The target was the flagellar protein FliT from Aeromonadaceae: MTPLDELSELDTRLLAALQQPDSLEPGWLDQQLARRAALLARVIEQAQVSAEQASELVARSRRVKEAAEQTRQWFADRLARMQKGRRSVKAYQNIKRNQE

The starting binder was an antibody Fv, numbered sequentially along each chain: VH: EVQLQQSGPELVKPGASVKISCKASGYTFTDYNMNWVKQSHGKNLEWIGLIVPFDDNTRYNQKFKGKATLTVDKSSRTAYMELLSLTSEDSAVYYCARFDYVTPGFDVWGAGTTVTVSS VL: DIQMTQTTSSLSASLGDRVTISCRASQDVFKYLHWYQQKPDGTVNLLIFYTSKLASGVPSRFSGSGSGTDYSLTISNLEQEDIATYFCQQSFDYPYTFGGGTKLEIK

Here is the predicted structure of the unmutated complex.
């Protein structure tokens, strides 16, 4: 299996997994991006790629970057909802106590 | 060109089941989730669920658990929805739609499959 | 479940008008709010995703705004082809949910 084939397989699995961010383990995304960087370096150093293959790789790399950023944003928004929910429950409990 | 081609209209009797299809073209089938949406009376849109073609994982709207079953055939790039124990309440137009988490939203829809349950 | 409400079910306007369609969520959807156009023939197109981002091929006379629970779609310089029903939809939490739709008609 060529480095280009390995990179394409990794990207397929990565993009599919990022469609369901609630199933991801902590640190998994960073680990996959590090693995991807290593494979990409091998492709650049060792593989002969056509202009068409290089253009496709650039486009796919942009998509991977966007998916990673959206995934981090999704978790940040989820954390913000959790913190907002905690404040609302606390306010409700305080109101209920004061009325008793 | 990204397209979702749905199977034709279905006329079925109460108590029967129906399986409708959604064939994808113009993109990498395993990169996106396939979703199904019900439209009743030309008005209300309800999300039924999704299937992840890469690993066959599914997620259902609780309202449709036991009613709908989602599957895919990766070799033909086709998603399927089976509706069970049909009643007149299942008469609707059913859409498949691709969801892209990166640019969130249903960016490609099928043309819809009309299911009519007649007594 | 997050409820999506479009209080205006039908809206009449004239060609060239500016119309605004509202959508309210029962809880914060963190801008994961999308707008769809359904033509009379049943064809559904994504117009706006993530509150304000224009989908590919959609005219710039369509725009979206909002935050928290309150969102809107604006159509400037209304054209005949804009006769359709407009739906909002949230993708922040499962199940994904749609508004009831706003049917736009020309006077």
């Amino acid at each position: 299996m060529t480095p280009l084939d390995e990179l394409s397989e990794l990207d397929t699995r990565l993009l599919a997994a990022l469609q369901q961010p609630d199933s991801l383990e902590p640190g998994w995304l960073d680990q996959q991006l590090a693995r991807r960087a290593a494979l990409l370096a091998r492709v650049i150093e060792q593989a002969q790629v056509s202009a068409e293959q290089a253009s496709e790789l650039v486009a796919r790399s942009r998509r991977v970057k966007e998916a990673a950023e959206q995934t981090r944003q999704w978790f940040a928004d989820r954390l913000a909802r959790m913190q907002k929910g905690r404040r609302s429950v606390k306010a409700y409990q305080n109101i209920k106590r004061n009325q008793e | 060109e990204v397209q979702l081609q749905q199977s034709g209209p279905e006329l079925v009797k109460p108590g029967a089941s129906v399986k409708i299809s959604c064939k994808a073209s113009g993109y990498t089938f395993t990169d996106y989730n396939m979703n199904w949406v019900k439209q009743s009376h030309g008005k209300n849109l309800e999300w039924i669920g999704l299937i992840v073609p890469f690993d066959d994982n599914t997620r259902y709207n609780q309202k449709f658990k036991g009613k709908a079953t989602l599957t895919v055939d990766k070799s033909s790039r086709t998603a399927y929805m089976e509706l069970l124990s049909l009643t007149s309440e299942d008469s609707a137009v059913y859409y498949c739609a691709r969801f892209d988490y990166v640019t969130p939203g249903f960016d490609v829809w099928g043309a819809g499959t009309t299911v009519t349950v007649s007594s | 479940d997050i409820q999506m409400t479009q209080t205006t079910s039908s809206l009449s306007a004239s060609l060239g008008d500016r119309v605004t369609i509202s959508c309210r969520a029962s809880q914060d959807v963190f801008k994961y709010l999308h707008w769809y156009q359904q033509k009379p023939d049943g064809t559904v197109n994504l117009l706006i995703f993530y509150t304000s981002k224009l989908a590919s091929g959609v005219p710039s006379r369509f725009s979206g705004s909002g935050s928290g629970t309150d969102y809107s779609l604006t159509i400037s310089n209304l054209e005949q082809e804009d006769i359709a029903t407009y739906f909002c939809q949230q993708s922040f939490d499962y199940p994904y949910t749609f508004g009831g739709g706003t049917k736009l008609e020309i006077k």

The site was mostly helical. The heavy chain covered FliT's Thr12 to Asp22 stretch and a patch around Arg63, while the light chain met FliT from Gln70 to Lys84, pairing aspartates with its basic residues. Every structure and binding outcome here was computed, and none was measured.

The first mutant combined heavy-chain D100E with light-chain S91W. Asp100 had formed a salt bridge with FliT Arg63, while Ser91 had no steady contact. Computed binding went down. The complex could not be modelled reliably, leaving the cause open.

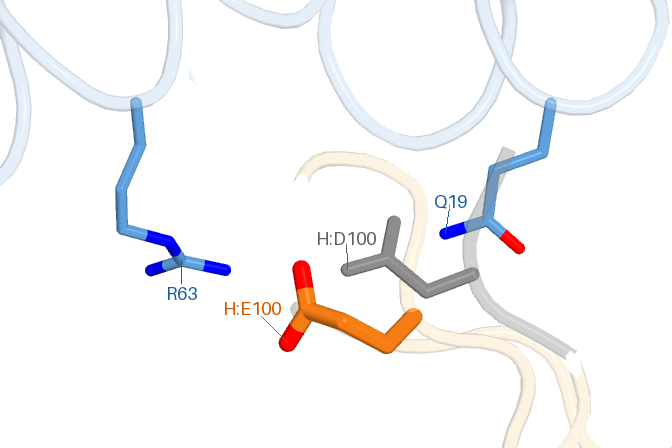
Heavy-chain D100E is shown near FliT Gln19 and Arg63, with the old side chain gray, the new one orange and target residues blue. In every panel, a dashed line is a polar contact in that particular model; some don't hold up in repeat predictions, and the text doesn't count them.

Light-chain Q27M/S91D changed the same serine and a glutamine that grazed FliT Arg81. Predicted binding stayed about level. The mutant's placement was uncertain, and the starting design remained the current lead.

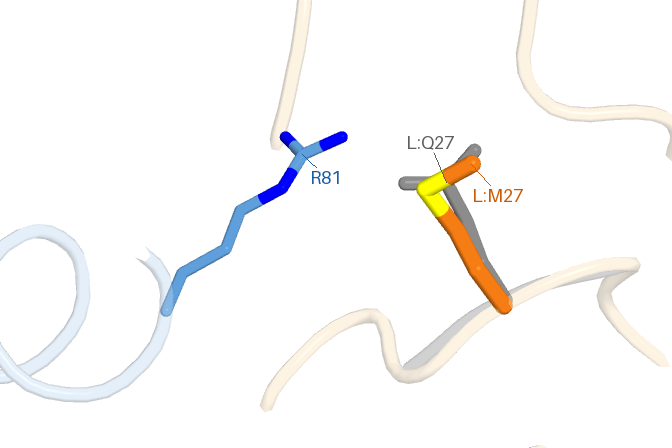
Light-chain Q27M is shown beside FliT Arg81.

Heavy-chain D31W replaced a CDR-H1 aspartate that skimmed FliT Thr12, Leu15, Gln19 and Arg63. This mutant was predicted to bind better and became the current lead. Tryptophan lay against FliT Leu15, Arg60 and Arg63, its broad ring probably covering the leucine and the arginines' hydrocarbon stems as a short aspartate could not.

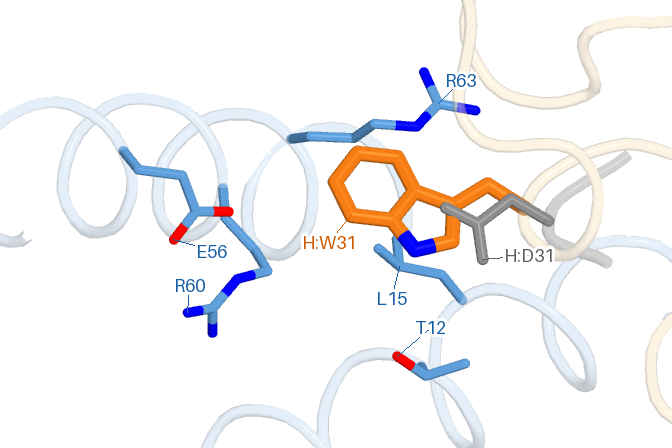
Heavy-chain D31W is shown with FliT Leu15, Arg60 and Arg63.

Light-chain F30L/F92L removed two rings: Phe30 had rested on FliT Asp77, Ala80 and Arg81, and Phe92 on Asp77, Arg78 and Arg81. Computed binding hardly moved, and the pair was dropped. Leu30 kept similar contacts, Leu92 made only faint ones, and light-chain Asp28 lost its salt bridge to FliT Lys84. Neither ring seemed essential.

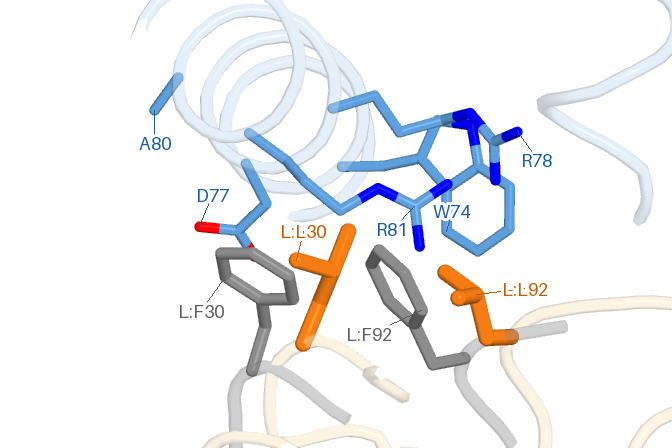
Light-chain F30L/F92L is shown with FliT Asp77, Arg78, Ala80 and Arg81.

Heavy-chain L50Q altered a CDR-H2 leucine that brushed FliT Gln20. The mutant was expected to bind about as well as the current lead and was not kept. Glutamine's contact was equally marginal, which may explain the tolerance.

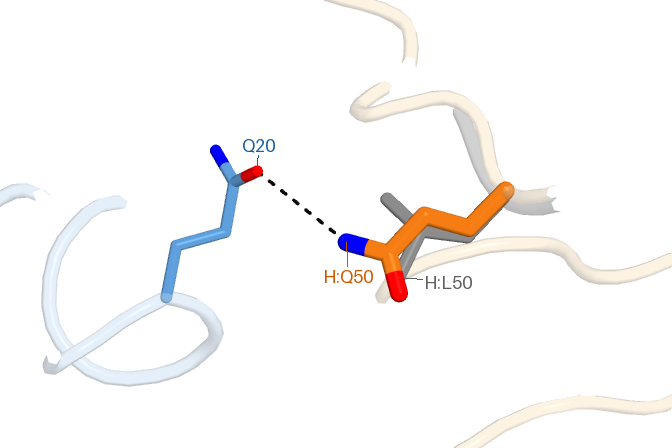
Heavy-chain L50Q is shown beside FliT Gln20.

Light-chain F92D replaced the CDR-L3 phenylalanine lying along FliT Asp77, Arg78 and Arg81, whose backbone hydrogen-bonded to Arg78. Predicted binding was much the same, so the current lead stood. Aspartate made a salt bridge and a backbone hydrogen bond with FliT Arg81, perhaps offsetting the lost packing.

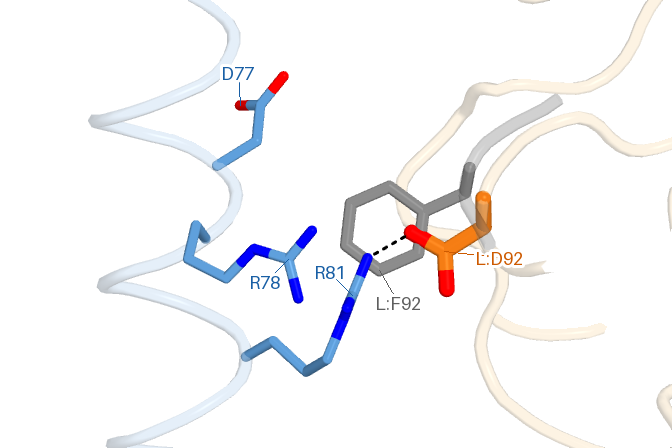
Light-chain F92D is shown with FliT Asp77, Arg78 and Arg81.

In CDR-H3, heavy-chain D100G/Y101R changed the aspartate paired with FliT Arg63 and a tyrosine touching FliT Gln19, Pro21, Gln70 and Trp74. The result was a poorer predicted binder. Glycine made no lasting contact, and arginine kept only Gln19 and Pro21, so either loss could have mattered.

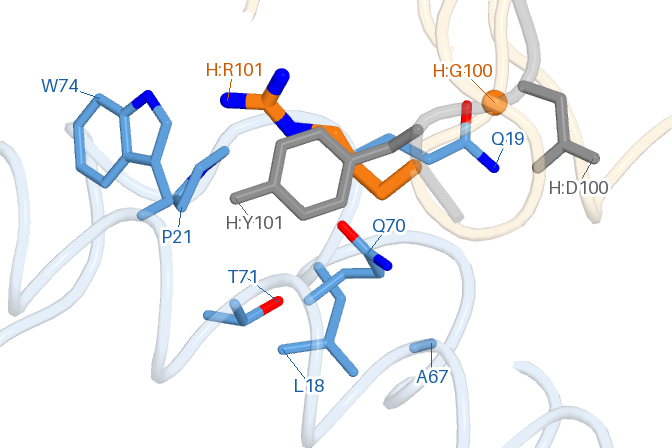
Heavy-chain D100G/Y101R is shown with FliT Gln19, Pro21, Gln70 and Trp74.

Heavy-chain F99L/Y101R paired the same tyrosine replacement with one at Phe99, which just reached FliT Gln19. Computed binding held steady, and neither was adopted. Leu99 stayed peripheral, while Arg101 met FliT Leu18, Gln19, Pro21 and Trp74. Tolerance of arginine here suggested that the previous mutant had suffered from losing Asp100.

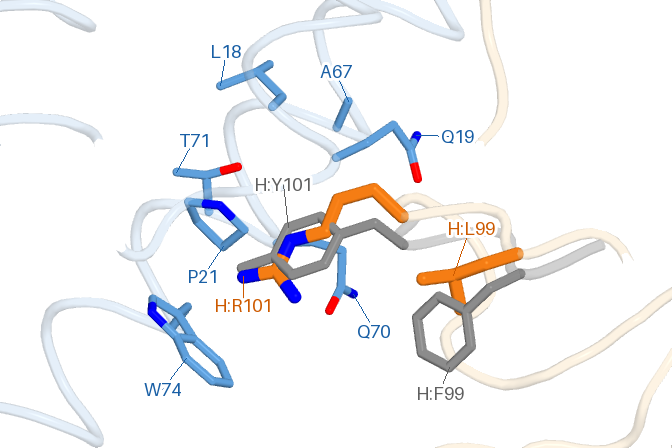
Heavy-chain F99L/Y101R is shown with FliT Leu18, Gln19, Pro21 and Trp74.

Light-chain Y50G/Y94F changed two loosely engaged tyrosines, the first near FliT Gln73 and Asp77, the second near Gln19 and Asp22. Computed binding went up, and both replacements joined the current lead. Gly50 had no stable contact, while Phe94 settled against FliT Asp22. Closer packing at 94 or less bulk at 50 could have helped.

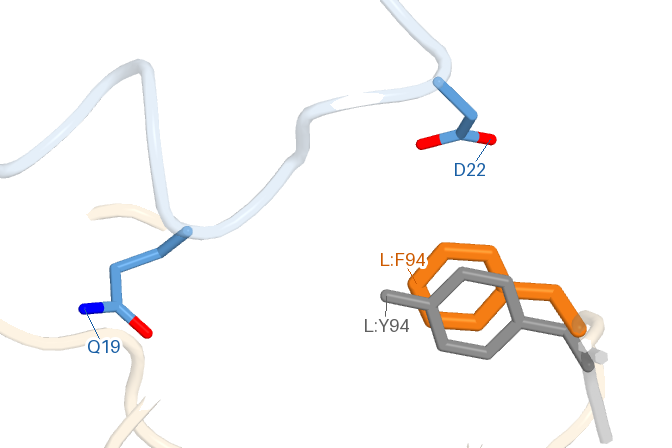
Light-chain Y94F is shown with FliT Gln19 and Asp22.

Light-chain Y32T/F94H replaced that phenylalanine beside FliT Asp22 and a CDR-L1 tyrosine that lay against FliT Trp74 and Asp77, hydrogen-bonding to the latter. The mutant was expected to be a weaker binder. Thr32 scarcely reached Asp77 and His94 had no steady partner, so lost packing at either site was a plausible cause.

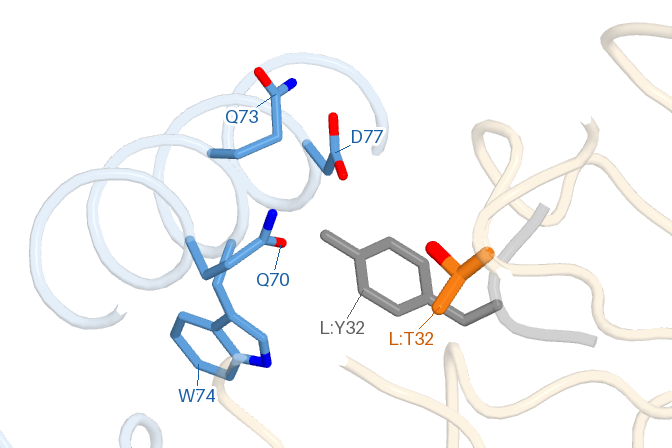
Light-chain Y32T is shown with FliT Trp74 and Asp77.

Heavy-chain V102R changed a valine nestled against FliT Arg63, Glu66 and Ala67. It was predicted to bind worse. Arginine gained a salt bridge to Glu66 but sat close to the positive Arg63, which lost its pairing with heavy-chain Asp100. The new charge apparently cost more than it earned.

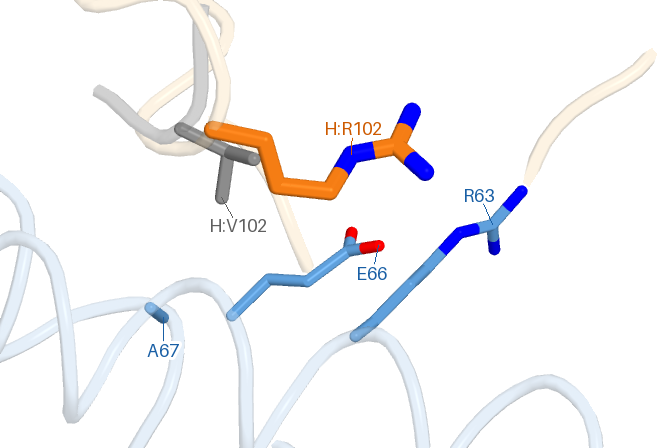
Heavy-chain V102R is shown with FliT Arg63, Glu66 and Ala67.

Light-chain Y32K altered only the tyrosine contacting FliT Trp74 and Asp77. Computed binding fell sharply. No dependable model of the complex emerged, but a positive charge, though complementary to Asp77, seemed no substitute for tyrosine.

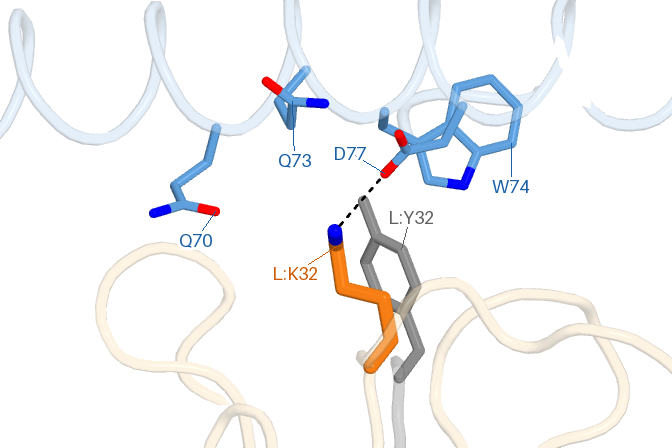
Light-chain Y32K is shown with FliT Trp74 and Asp77.

Heavy-chain W31D restored aspartate where tryptophan had covered FliT Leu15, Arg60 and Arg63. This made a poorer predicted binder. Aspartate touched Leu15 and even formed a salt bridge with Arg63, suggesting that broad packing was worth more here than another ion pair.

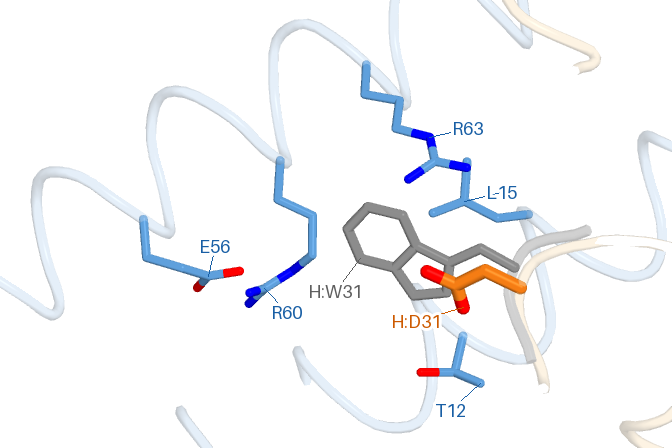
Heavy-chain W31D is shown with FliT Leu15, Arg60 and Arg63.

Heavy-chain D100Q came with light-chain F30I, changing the partner of FliT Arg63 and the ring on FliT Asp77, Ala80 and Arg81. Computed binding declined. Neutral Gln100 lost the salt bridge and Ile30 no longer reached Ala80. Since leucine had been tolerated at light-chain 30, the missing charge was the likelier cause.

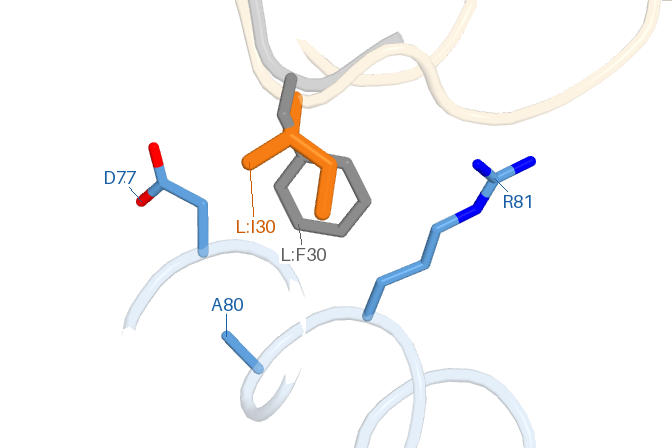
Light-chain F30I is shown with FliT Asp77, Ala80 and Arg81.

Light-chain Y32F removed just the hydroxyl from the tyrosine that met FliT Trp74 and hydrogen-bonded to Asp77. The mutant was predicted to bind far worse. Its contacts could not be assigned with confidence. The hydroxyl probably mattered, although that did not explain why the threonine-bearing mutant had suffered less.

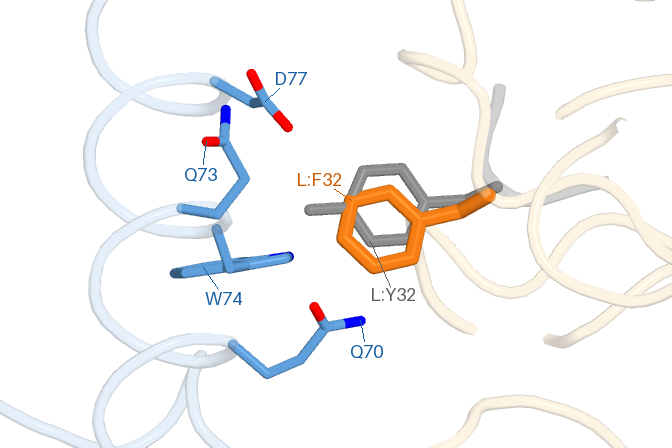
Light-chain Y32F is shown with FliT Trp74 and Asp77.

Heavy-chain F54N replaced a CDR-H2 ring resting on FliT Thr12, Arg13 and Ala16. Expected to be a stronger binder, this mutant became the current lead. Asparagine kept only Thr12, so local contacts did not explain the gain. The antibody may have settled differently: heavy-chain Val102 gained a backbone hydrogen bond to FliT Gln70, and light-chain Phe92 and Phe94 reached FliT Trp74 and Gln20, respectively.

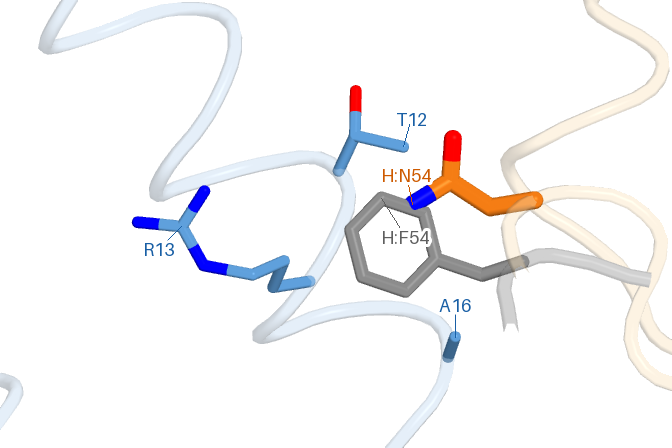
Heavy-chain F54N is shown with FliT Thr12, Arg13 and Ala16.

Heavy-chain R59E was combined with light-chain G50Y. Arg59 had hydrogen-bonded to FliT Gln20 and Ser23 and formed a salt bridge with Asp22, whereas Gly50 had no steady contact. Computed binding dropped steeply. Glu59 only grazed Gln20, and Tyr50 brushed FliT Gln73 and Asp77. Reversing the charge beside Asp22 was the likely culprit, though the tyrosine could have contributed.

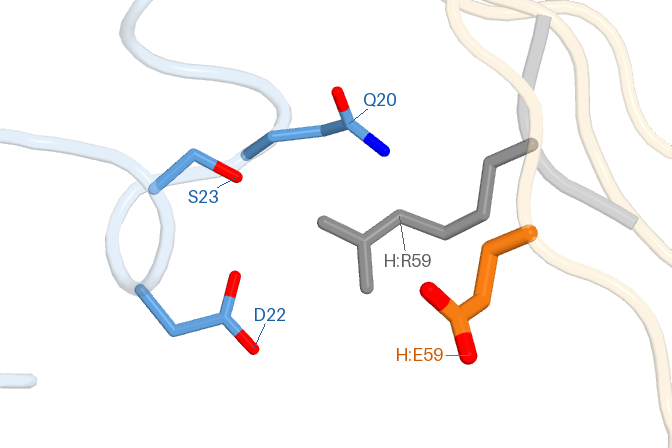
Heavy-chain R59E is shown with FliT Gln20, Asp22 and Ser23.

Heavy-chain N33S/Y101L changed an asparagine with a backbone hydrogen bond to FliT Gln19 and the tyrosine then touching FliT Leu18, Gln19, Pro21, Gln70 and Thr71. The mutant was a better predicted binder, and both replacements were kept. Ser33 retained the backbone bond and added a side-chain hydrogen bond to Gln19, while Leu101 fitted against FliT Leu18, Gln19 and Ala67. Either smaller side chain may have allowed a closer fit.

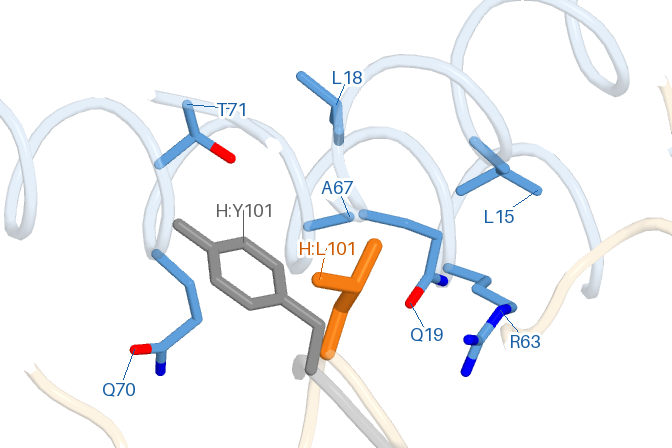
Heavy-chain Y101L is shown with FliT Leu18, Gln19 and Ala67.

That mutant, carrying heavy-chain D31W/N33S/F54N/Y101L and light-chain Y50G/Y94F, was the best overall, with a confidently modelled interface and far better predicted binding than the start: VH: EVQLQQSGPELVKPGASVKISCKASGYTFTWYSMNWVKQSHGKNLEWIGLIVPNDDNTRYNQKFKGKATLTVDKSSRTAYMELLSLTSEDSAVYYCARFDLVTPGFDVWGAGTTVTVSS VL: DIQMTQTTSSLSASLGDRVTISCRASQDVFKYLHWYQQKPDGTVNLLIFGTSKLASGVPSRFSGSGSGTDYSLTISNLEQEDIATYFCQQSFDFPYTFGGGTKLEIK

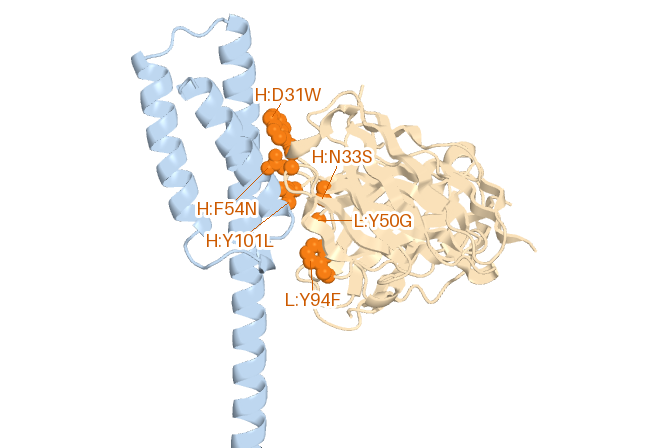
The final complex is shown with FliT pale blue, the antibody pale orange and side chains that differ from the start as orange spheres.

On the heavy chain, the predictions favored a broad aromatic at 31 over FliT Leu15, Arg60 and Arg63, aspartate at 100 opposite FliT Arg63, compact valine at 102, and arginine at 59 opposite FliT Asp22. They preferred asparagine to phenylalanine at 54, and serine at 33 together with leucine at 101 around FliT Gln19.

On the light chain, they favored tyrosine at 32 against FliT Trp74 and Asp77, and glycine at 50 together with phenylalanine at 94. Positions 30 and 92 seemed more forgiving. Light-chain Asp28 and Asp93, never varied, supplied acidic partners for FliT Lys84, Arg78 and Arg81.

The models argued against replacing light-chain Tyr32, even with phenylalanine, or putting a positive charge beside FliT Arg63. On the less direct evidence of paired replacements, they also disfavored removing heavy-chain Asp100 or placing an acid opposite FliT Asp22.